The target was a bacterial DUF3574 domain-containing protein, possibly represented here by a single domain. Its binding site was a stretch of β-sheet and the loops around it, and the binder was a helical minibinder of 86 residues. All structures and all effects on binding were computed, not measured.

Target sequence: MREYDLYVPLTYNDGTPIEPEKLGRLKDRLLDAFGGLTFFPQRSEGHWKVGDVAFRDEIVILRVLTADQARARRFFRSLKEELKRELRQEEILIVEKKAQVI

Starting design: SLYSFLKSIFSEEEISSIIEALSKKEGSPEQLYQALEAVRKKFAGNPNRSEIRFNAIAVILIYLSSSDDDDDDDFDLERIRRKLSS

Predicted structure:
């Protein structure tokens, strides 16, 4: 079983907010491809948090679990290149981790 | 220095929050430092502060989200460092 964490910025590099419908379509694509996702909107009392670090509205995390590593790697390699163009980023971070099923 | 880099892209309030979170996480942050150095090098001379911040934040969040009992998380940070260095 593999976990894939996709890190998505909420603004373009000039500070302009990314259109919310782009994030919605991205969530839909992940749901369609893998049957489920976990979304980490990083909100707490007007700030985005992961652990104890507070950041203003800059990043969200979309998490997918799958047993089909080959399909997932193909999907995320293609998605990474699409997101670089669509979100105007030089790099889009996608982290693959081993996940034990308990 | 890496601290000077962080000061150039984060506010003092953000840096204080990062330092506090790092002080609570056990273990050596060597892989985090290497990944942040890769961000600095990848974007050296790049005027786009928002893109530099995004990548630094992502690296910090990956490190802070890593499991305490899983050495594979250290390997994942090394993969990110290599990716940013290419």
């Amino acid at each position: 079983m593999r976990e894939y964490d996709l890190y998505v910025p909420l603004t373009y590099n000039d500070g302009t907010p990314i259109e919310p419908e782009k994030l919605g379509r991205l969530k839909d694509r992940l749901l369609d491809a893998f049957g489920g996702l976990t979304f980490f909107p990083q909100r707490s009392e007007g700030h985005w948090k992961v652990g104890d670090v507070a950041f203003r509205d800059e990043i969200v995390i979309l998490r997918v679990l799958t047993a089909d590593q080959a399909r997932a790697r193909r999907f995320f390699r293609s998605l990474k290149e699409e997101l670089k163009r669509e979100l105007r980023q030089e790099e889009i971070l996608i982290v693959e981790k081993k996940a034990q099923v308990i | 220095s890496l601290y000077s880099f962080l000061k150039s892209i984060f506010s003092e309030e953000e840096i204080s929050s990062i330092i506090e979170a790092l002080s609570k996480k056990e273990g050596s942050p060597e892989q985090l430092y290497q990944a942040l150095e890769a961000v600095r090098k990848k974007f050296a001379g790049n005027p786009n502060r928002s893109e530099i911040r995004f990548n630094a934040i992502a690296v910090i969040l990956i490190y802070l989200s890593s499991s305490d009992d899983d050495d594979d998380d250290d390997f994942d940070l090394e993969r990110i460092r290599r990716k940013l260095s290419s």

In the starting model, the binder's fourth helix lay across target strand residues Y7, V8, P9, I59 and V95. Target loops bordered this hydrophobic patch, presenting N13, F55 and E90. Each trial was built on the running best, initially the starting design, and compared with it.

The first trial combined S17F, K24R and R53Y. Relative to the running best, predicted affinity was lowered, and the variant could not be placed reliably on the target. Binder R53, in helix 4, had formed a salt bridge with target E58, which a neutral tyrosine cannot reproduce. S17 and K24, in helix 2, had made little or no contact. The missing charge was a plausible cause, though no mutation was isolated.

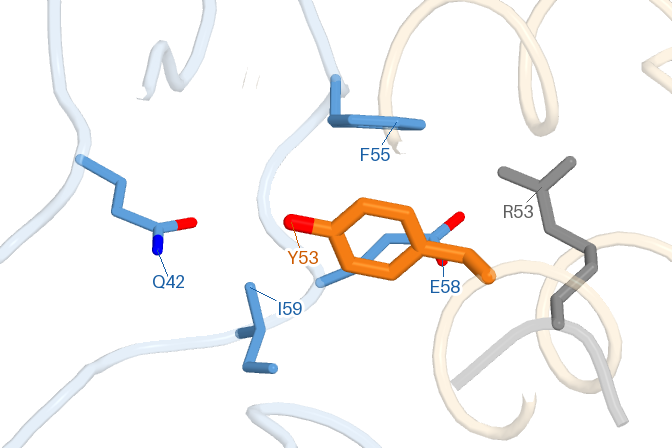
R53Y overlaid on the earlier pose near target F55, E58 and I59, with the old side chain gray, the new one orange and target residues blue. The close-ups each come from a single predicted structure, whose polar contacts are dashed; the text follows the consensus of the predictions, so the two can differ.

For the mutant carrying K42P and F43L, modelled binding was diminished, with no dependable bound structure. In binder helix 3, F43 had rested against target E90, while K42 only grazed it. Leucine offers less surface than phenylalanine and proline tends to disrupt helices, so either could have weakened this edge of the interface.

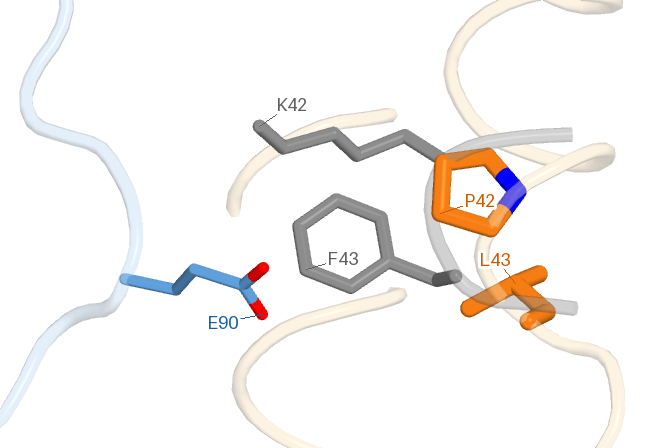
F43L and K42P overlaid on the earlier pose beside target E90.

The E51N, N55Q and A58N mutant was expected to bind less avidly than the running best, and its position on the target was uncertain. All three mutations lay in binder helix 4. E51 had hydrogen-bonded to target N13 and the backbone of E90, N55 had brushed target E91 and L93, and A58 had sat against target Y7. Shortening E51 or putting a polar amide against the ring could each have been costly.

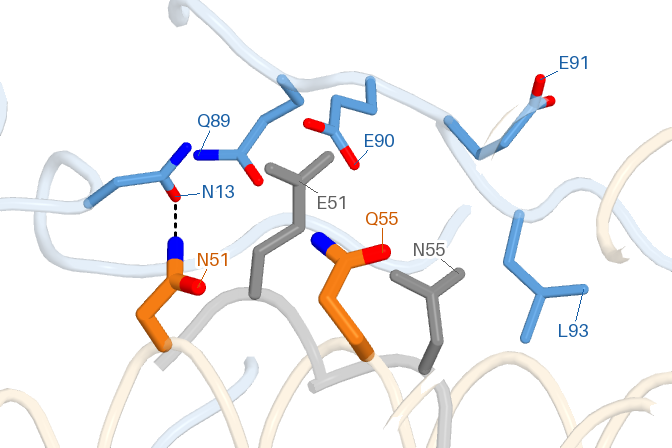
E51N and N55Q near target N13, Q89, E90, E91 and L93.

With the running best as the baseline, N48Y lowered predicted affinity and left the binding mode unresolved. Binder N48, in the loop before helix 4, had lain against target N13. A large aromatic ring may have fitted poorly in this polar corner.

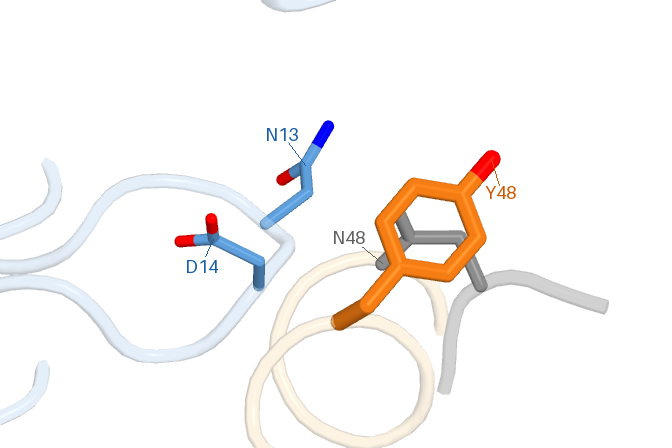
N48Y overlaid on the earlier pose beside target N13 and D14.

The next trial made S17A alone. Computed affinity fell relative to the running best, and no reliable complex emerged. Binder S17 had only skimmed target A54, so the contacts did not explain why losing its hydroxyl mattered.

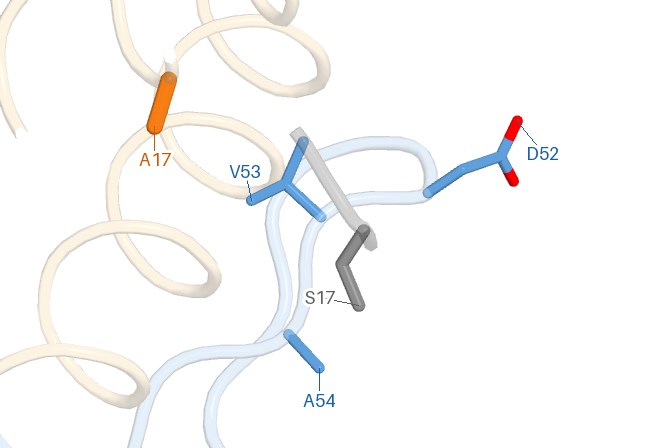
S17A overlaid on the earlier pose near target D52, V53 and A54.

For mutant R79A, predicted binding was enhanced. Binder R79, in helix 5, had formed a salt bridge with target E96, whereas the alanine made no lasting contact. The contacts did not account for the gain, although exposed salt bridges often contribute little and alanine suits a helix. R79A was carried forward.

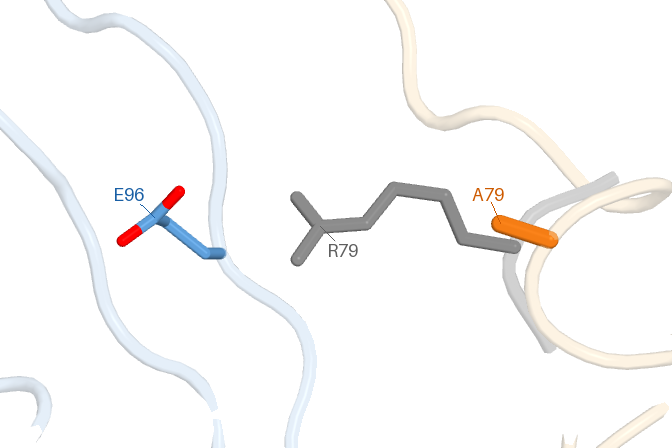
R79A beside target E96.

The E51N mutant was expected to bind far less avidly than the running best and had no trustworthy pose. Binder E51 had reached among target N13, Q89 and E90, hydrogen-bonding to N13 and to the backbone of E90. Asparagine is shorter and uncharged, and probably could not span these loops. Here the glutamate's hydrogen bonds seemed to outweigh its closeness to the like charge of target E90.

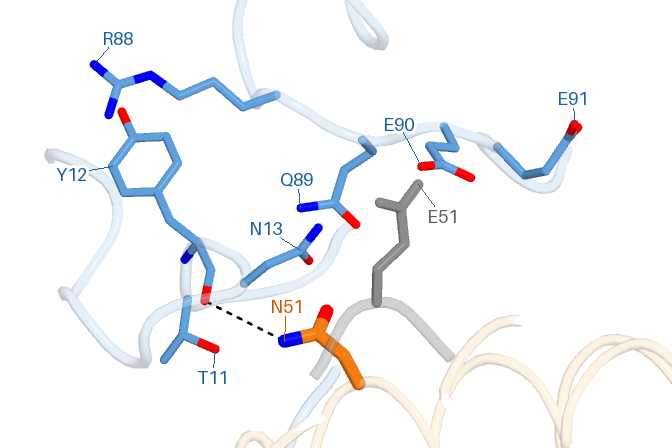
E51N among target N13, R88, Q89, E90 and E91.

Against the same baseline, S17Y with F54Q sharply lowered predicted affinity, and the binder found no settled position. Binder F54, in helix 4, had covered target Y7, V8, P9 and I59, while S17 had been marginal. Replacing a ring on this hydrophobic patch with a polar amide was the likelier cause, but the bulk added at position 17 could also have contributed.

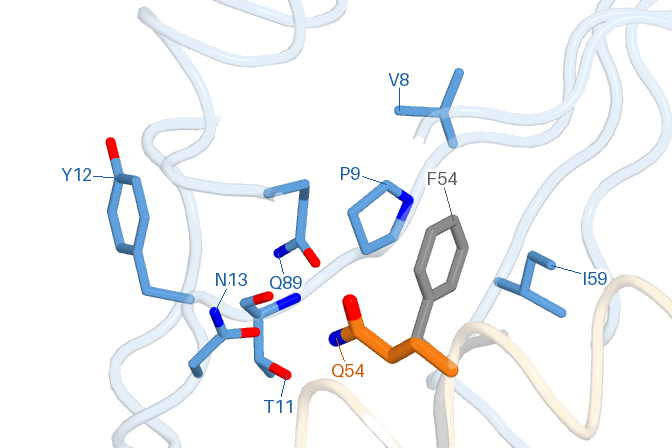
F54Q overlaid on the earlier pose near target V8, P9, N13 and I59.

Another trial paired D72S with K83Q. Relative to the running best, modelled affinity was raised. Binder K83, in helix 5, had lacked a steady partner, but the glutamine hydrogen-bonded to target K80 and the backbone of I94 and lay against L93. A neutral amide plausibly suited the neighbourhood of a target lysine better than another positive charge. Binder loop position 72 only grazed target K98, before and after.

Elsewhere, binder E51 gained a hydrogen bond to the backbone of target E91 and binder L84 met target L93, while binder S50 lost its bond to the backbone of target N13. Both mutations were kept, their separate effects unknown.

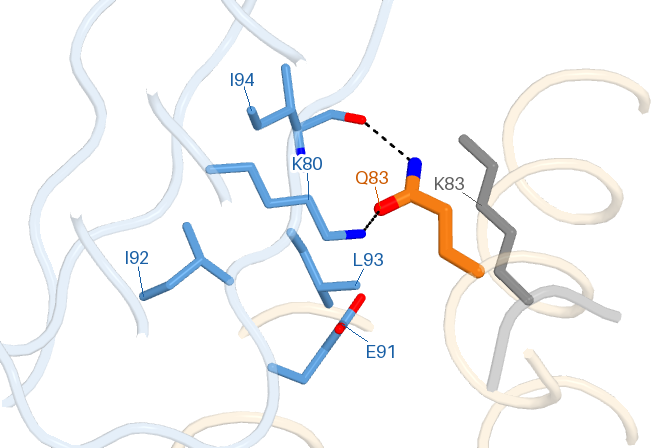
K83Q near target K80, L93 and I94.

For mutant A58D, computed binding was greatly diminished, and the complex could not be modelled with confidence. Binder A58 had sat against target Y7. Aspartate probably forced a larger, charged group into a close hydrophobic contact, where shedding its water would be expensive.

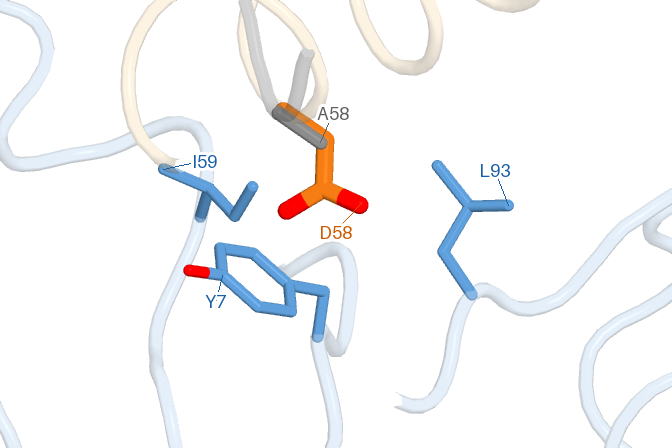
A58D overlaid on the earlier pose near target Y7, I59 and L93.

The S50A, N55I and L61H mutant was expected to bind more avidly than the running best. All three mutations were in binder helix 4. L61 had touched target W48, and the histidine kept that contact, reached Y7, V50 and I61, and hydrogen-bonded to Y7. A ring with polar nitrogens seemed well suited to aromatic surroundings that included a hydroxyl. Binder I55 settled against target E91 and L93, which the asparagine had only brushed, and A50 stayed against target N13 as the serine had.

Some packing was lost, between binder K42, E51 and I57 and target E91, N13 and E58, respectively. The three mutations were carried forward together, and none could be credited alone.

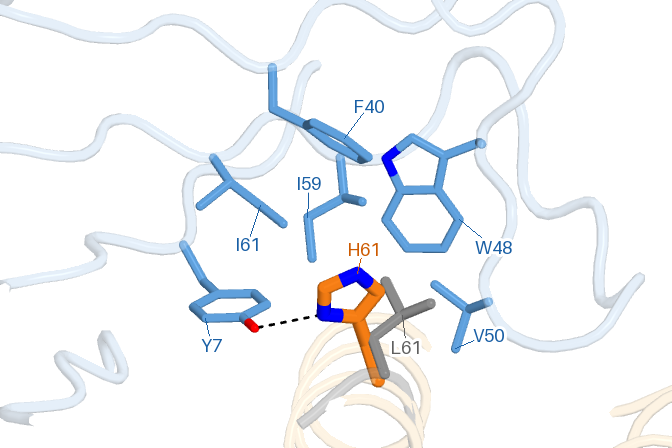
L61H among target Y7, W48, V50 and I61.

Measured against this new baseline in the model, F10P, K24T and N48P greatly lowered predicted affinity and gave no credible pose. Binder loop residues F10 and N48 had lain against target F55 and N13, respectively, and binder K24 now had a salt bridge with target D52. Threonine could not keep that bridge, and the prolines may have distorted both loops.

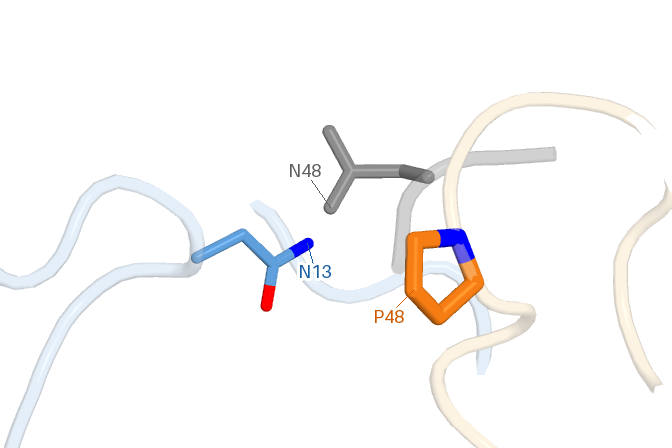
N48P beside target N13.

A further trial combined A21M, R53Y and A58Y. Predicted affinity dropped far below the running best, with no reliable placement. Binder A21 had been only lightly in touch with target V50 and V53. R53Y again removed the charge that paired with target E58, and A58Y put a large ring where a methyl group had met target Y7. Crowding and the lost salt bridge were both plausible causes.

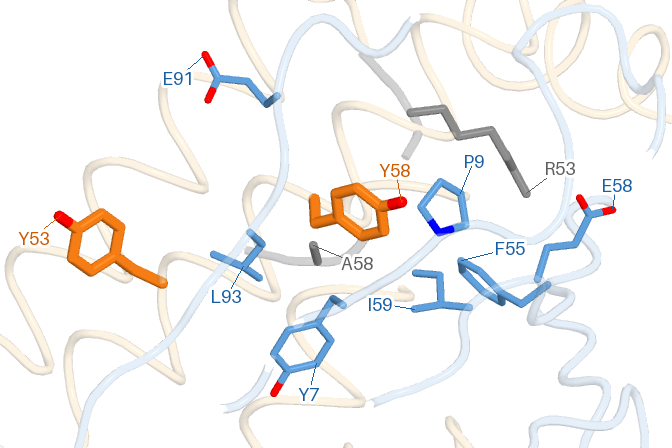
A58Y and R53Y near target Y7, F55, E58, I59 and L93.

For mutant E14M, modelled binding was diminished. Binder E14, in helix 2, had leaned on target F55 while sitting near the like charge of target E58. Methionine removed that charge but left F55, only skimming target V53 and A54. Binder F10 also lost target F55, and binder Q83 lost target L93 and I94. These losses apparently outweighed new packing of binder K42 against target E90 and E91.

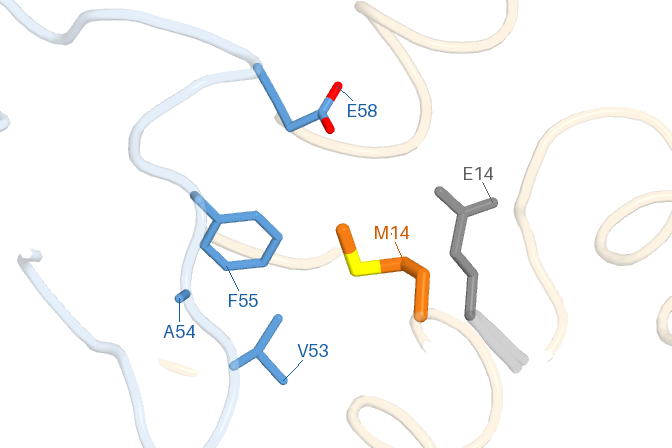
E14M near target V53, A54, F55 and E58.

The N46S and S72D mutant was expected to bind less avidly than the running best. Binder loop residue N46 had hydrogen-bonded to target E90, and the shorter serine made no lasting contact. Binder S72 had by now come to rest against target K98, but the restored aspartate hardly reached it, despite their opposite charges. Either loss could have been responsible.

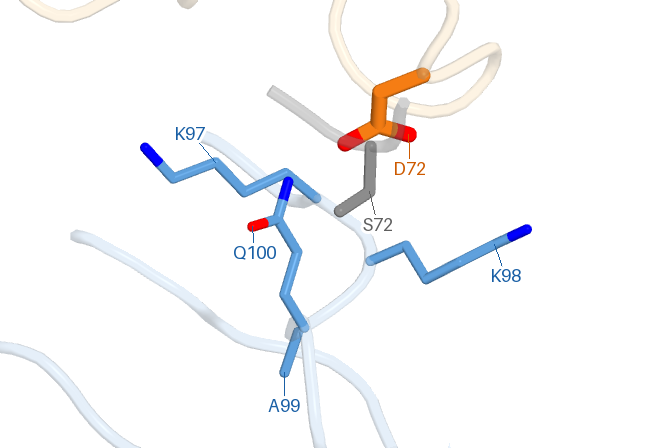
S72D near target K97, K98, A99 and Q100.

With the running best as the baseline, I18L and F43N lowered computed affinity steeply and left the pose undetermined. Binder I18, in helix 2, had fitted against target V53 and F55, and binder F43 against target E90. Leucine keeps the hydrophobicity but changes the shape, while asparagine gives up the broad ring. F43 had now been replaced in two weaker variants, though never alone.

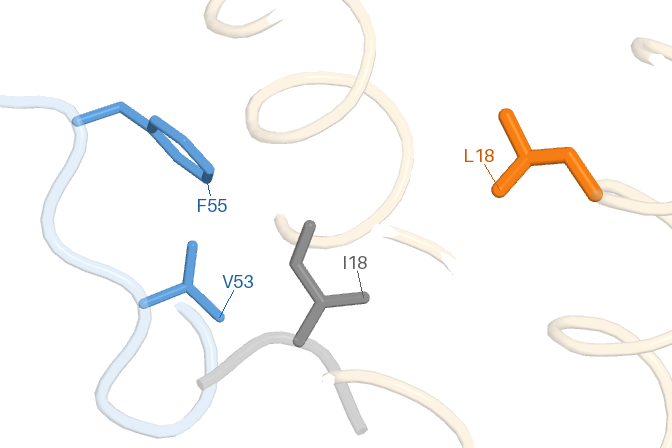
I18L overlaid on the earlier pose beside target V53 and F55.

Next came L64I with Q83Y. Relative to the running best, predicted affinity was lowered. Binder L64, in helix 4, had touched target V50, and isoleucine lost that contact. Binder Y83 still engaged target K80 and L93 and added a hydrogen bond to E91, but gave up the bond to the backbone of I94. Binder K42 also gained contact with target E91. The new interactions apparently did not repay those lost.

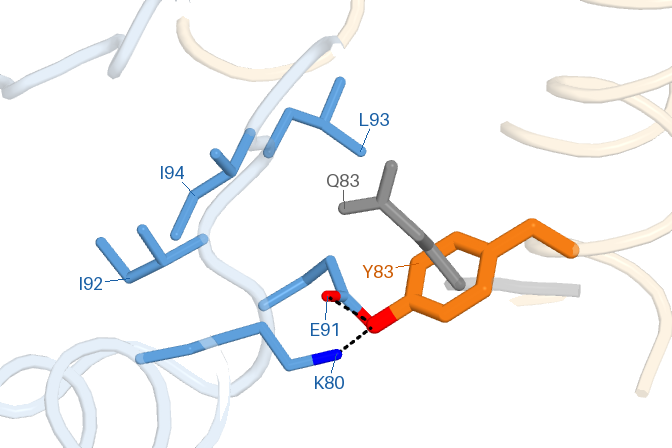
Q83Y near target K80, E91, L93 and I94.

For the mutant carrying S17A and L84N, modelled binding was greatly diminished, and the binder shifted on the target. Binder S17 had rested on target V53, whereas alanine only grazed V50. Binder L84, in helix 5, had lightly touched target E91 and L93, and asparagine made no steady contact. Binder F43 lost target E90, and binder Q83 lost target L93 and I94. S17A had already been unfavourable alone, and the polar residue at 84 may also have unsettled helix 5.

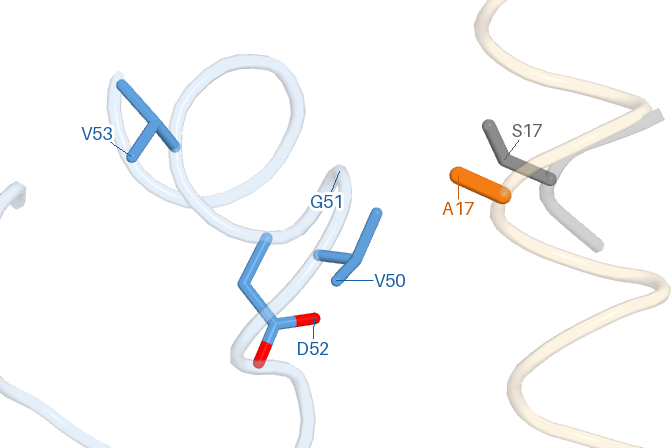
S17A near target V50, G51, D52 and V53.

The K24M, N46R and A58R mutant was expected to bind far less avidly than the running best. Binder M24 lost the salt bridge to target D52, while binder R46 turned a hydrogen bond with target E90 into a salt bridge. Binder R58 stretched from target Y7 to I59 and L93 and paired with D57. The pose moved, bringing binder D76 to target V95 and K97 but separating binder N48 from target N13 and binder R53 from target E58. The long arginine at 58 may have displaced helix 4, so that new salt bridges came at the expense of the original fit.

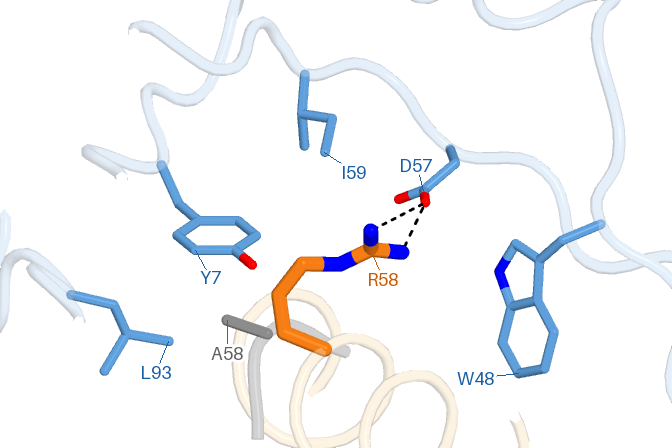
A58R among target Y7, W48, D57, I59 and L93.

The best design overall carried S50A, N55I, L61H, D72S, R79A and K83Q. It was predicted to bind far better than the starting design, with a confidently modelled interface.

Final design: SLYSFLKSIFSEEEISSIIEALSKKEGSPEQLYQALEAVRKKFAGNPNRAEIRFIAIAVIHIYLSSSDDDDSDDFDLEAIRRQLSS

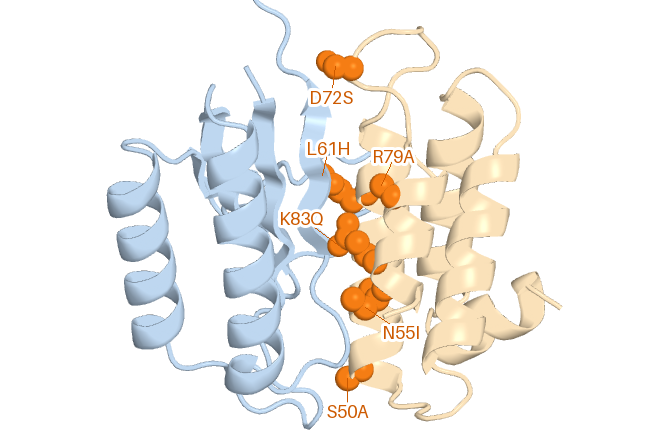
The final complex, with the target pale blue, the binder pale orange and side chains that differ from the start as orange spheres.

The predictions favoured a binder that fitted helix 4 closely to the target's hydrophobic strands. The best design placed an aromatic F54 over target Y7, V8, P9 and I59, a small A58 against Y7, a hydrophobic I55 on L93, and a hydrogen-bonding H61 ring between Y7 and W48. Binder F10, I18 and I57 covered target F55, and binder L64 met target V50.

Around that core, the predictions favoured polar side chains of the right reach: binder E51 for target N13 and the E90–E91 backbone, and a neutral Q83 for target K80 and the I94 backbone. Binder K24 and R53 supplied positive charges for target D52 and E58, and binder F43 and N46 met target E90, though none of these was tested alone.

The clearest things to avoid were shortening binder E51 and putting an acid at 58, where every larger residue tried belonged to a variant with weaker predicted binding. The single mutations E14M, S17A and N48Y were also disfavoured. Charge pairing alone was a poor guide, since the predictions preferred alanine at binder position 79 to an arginine that formed a salt bridge.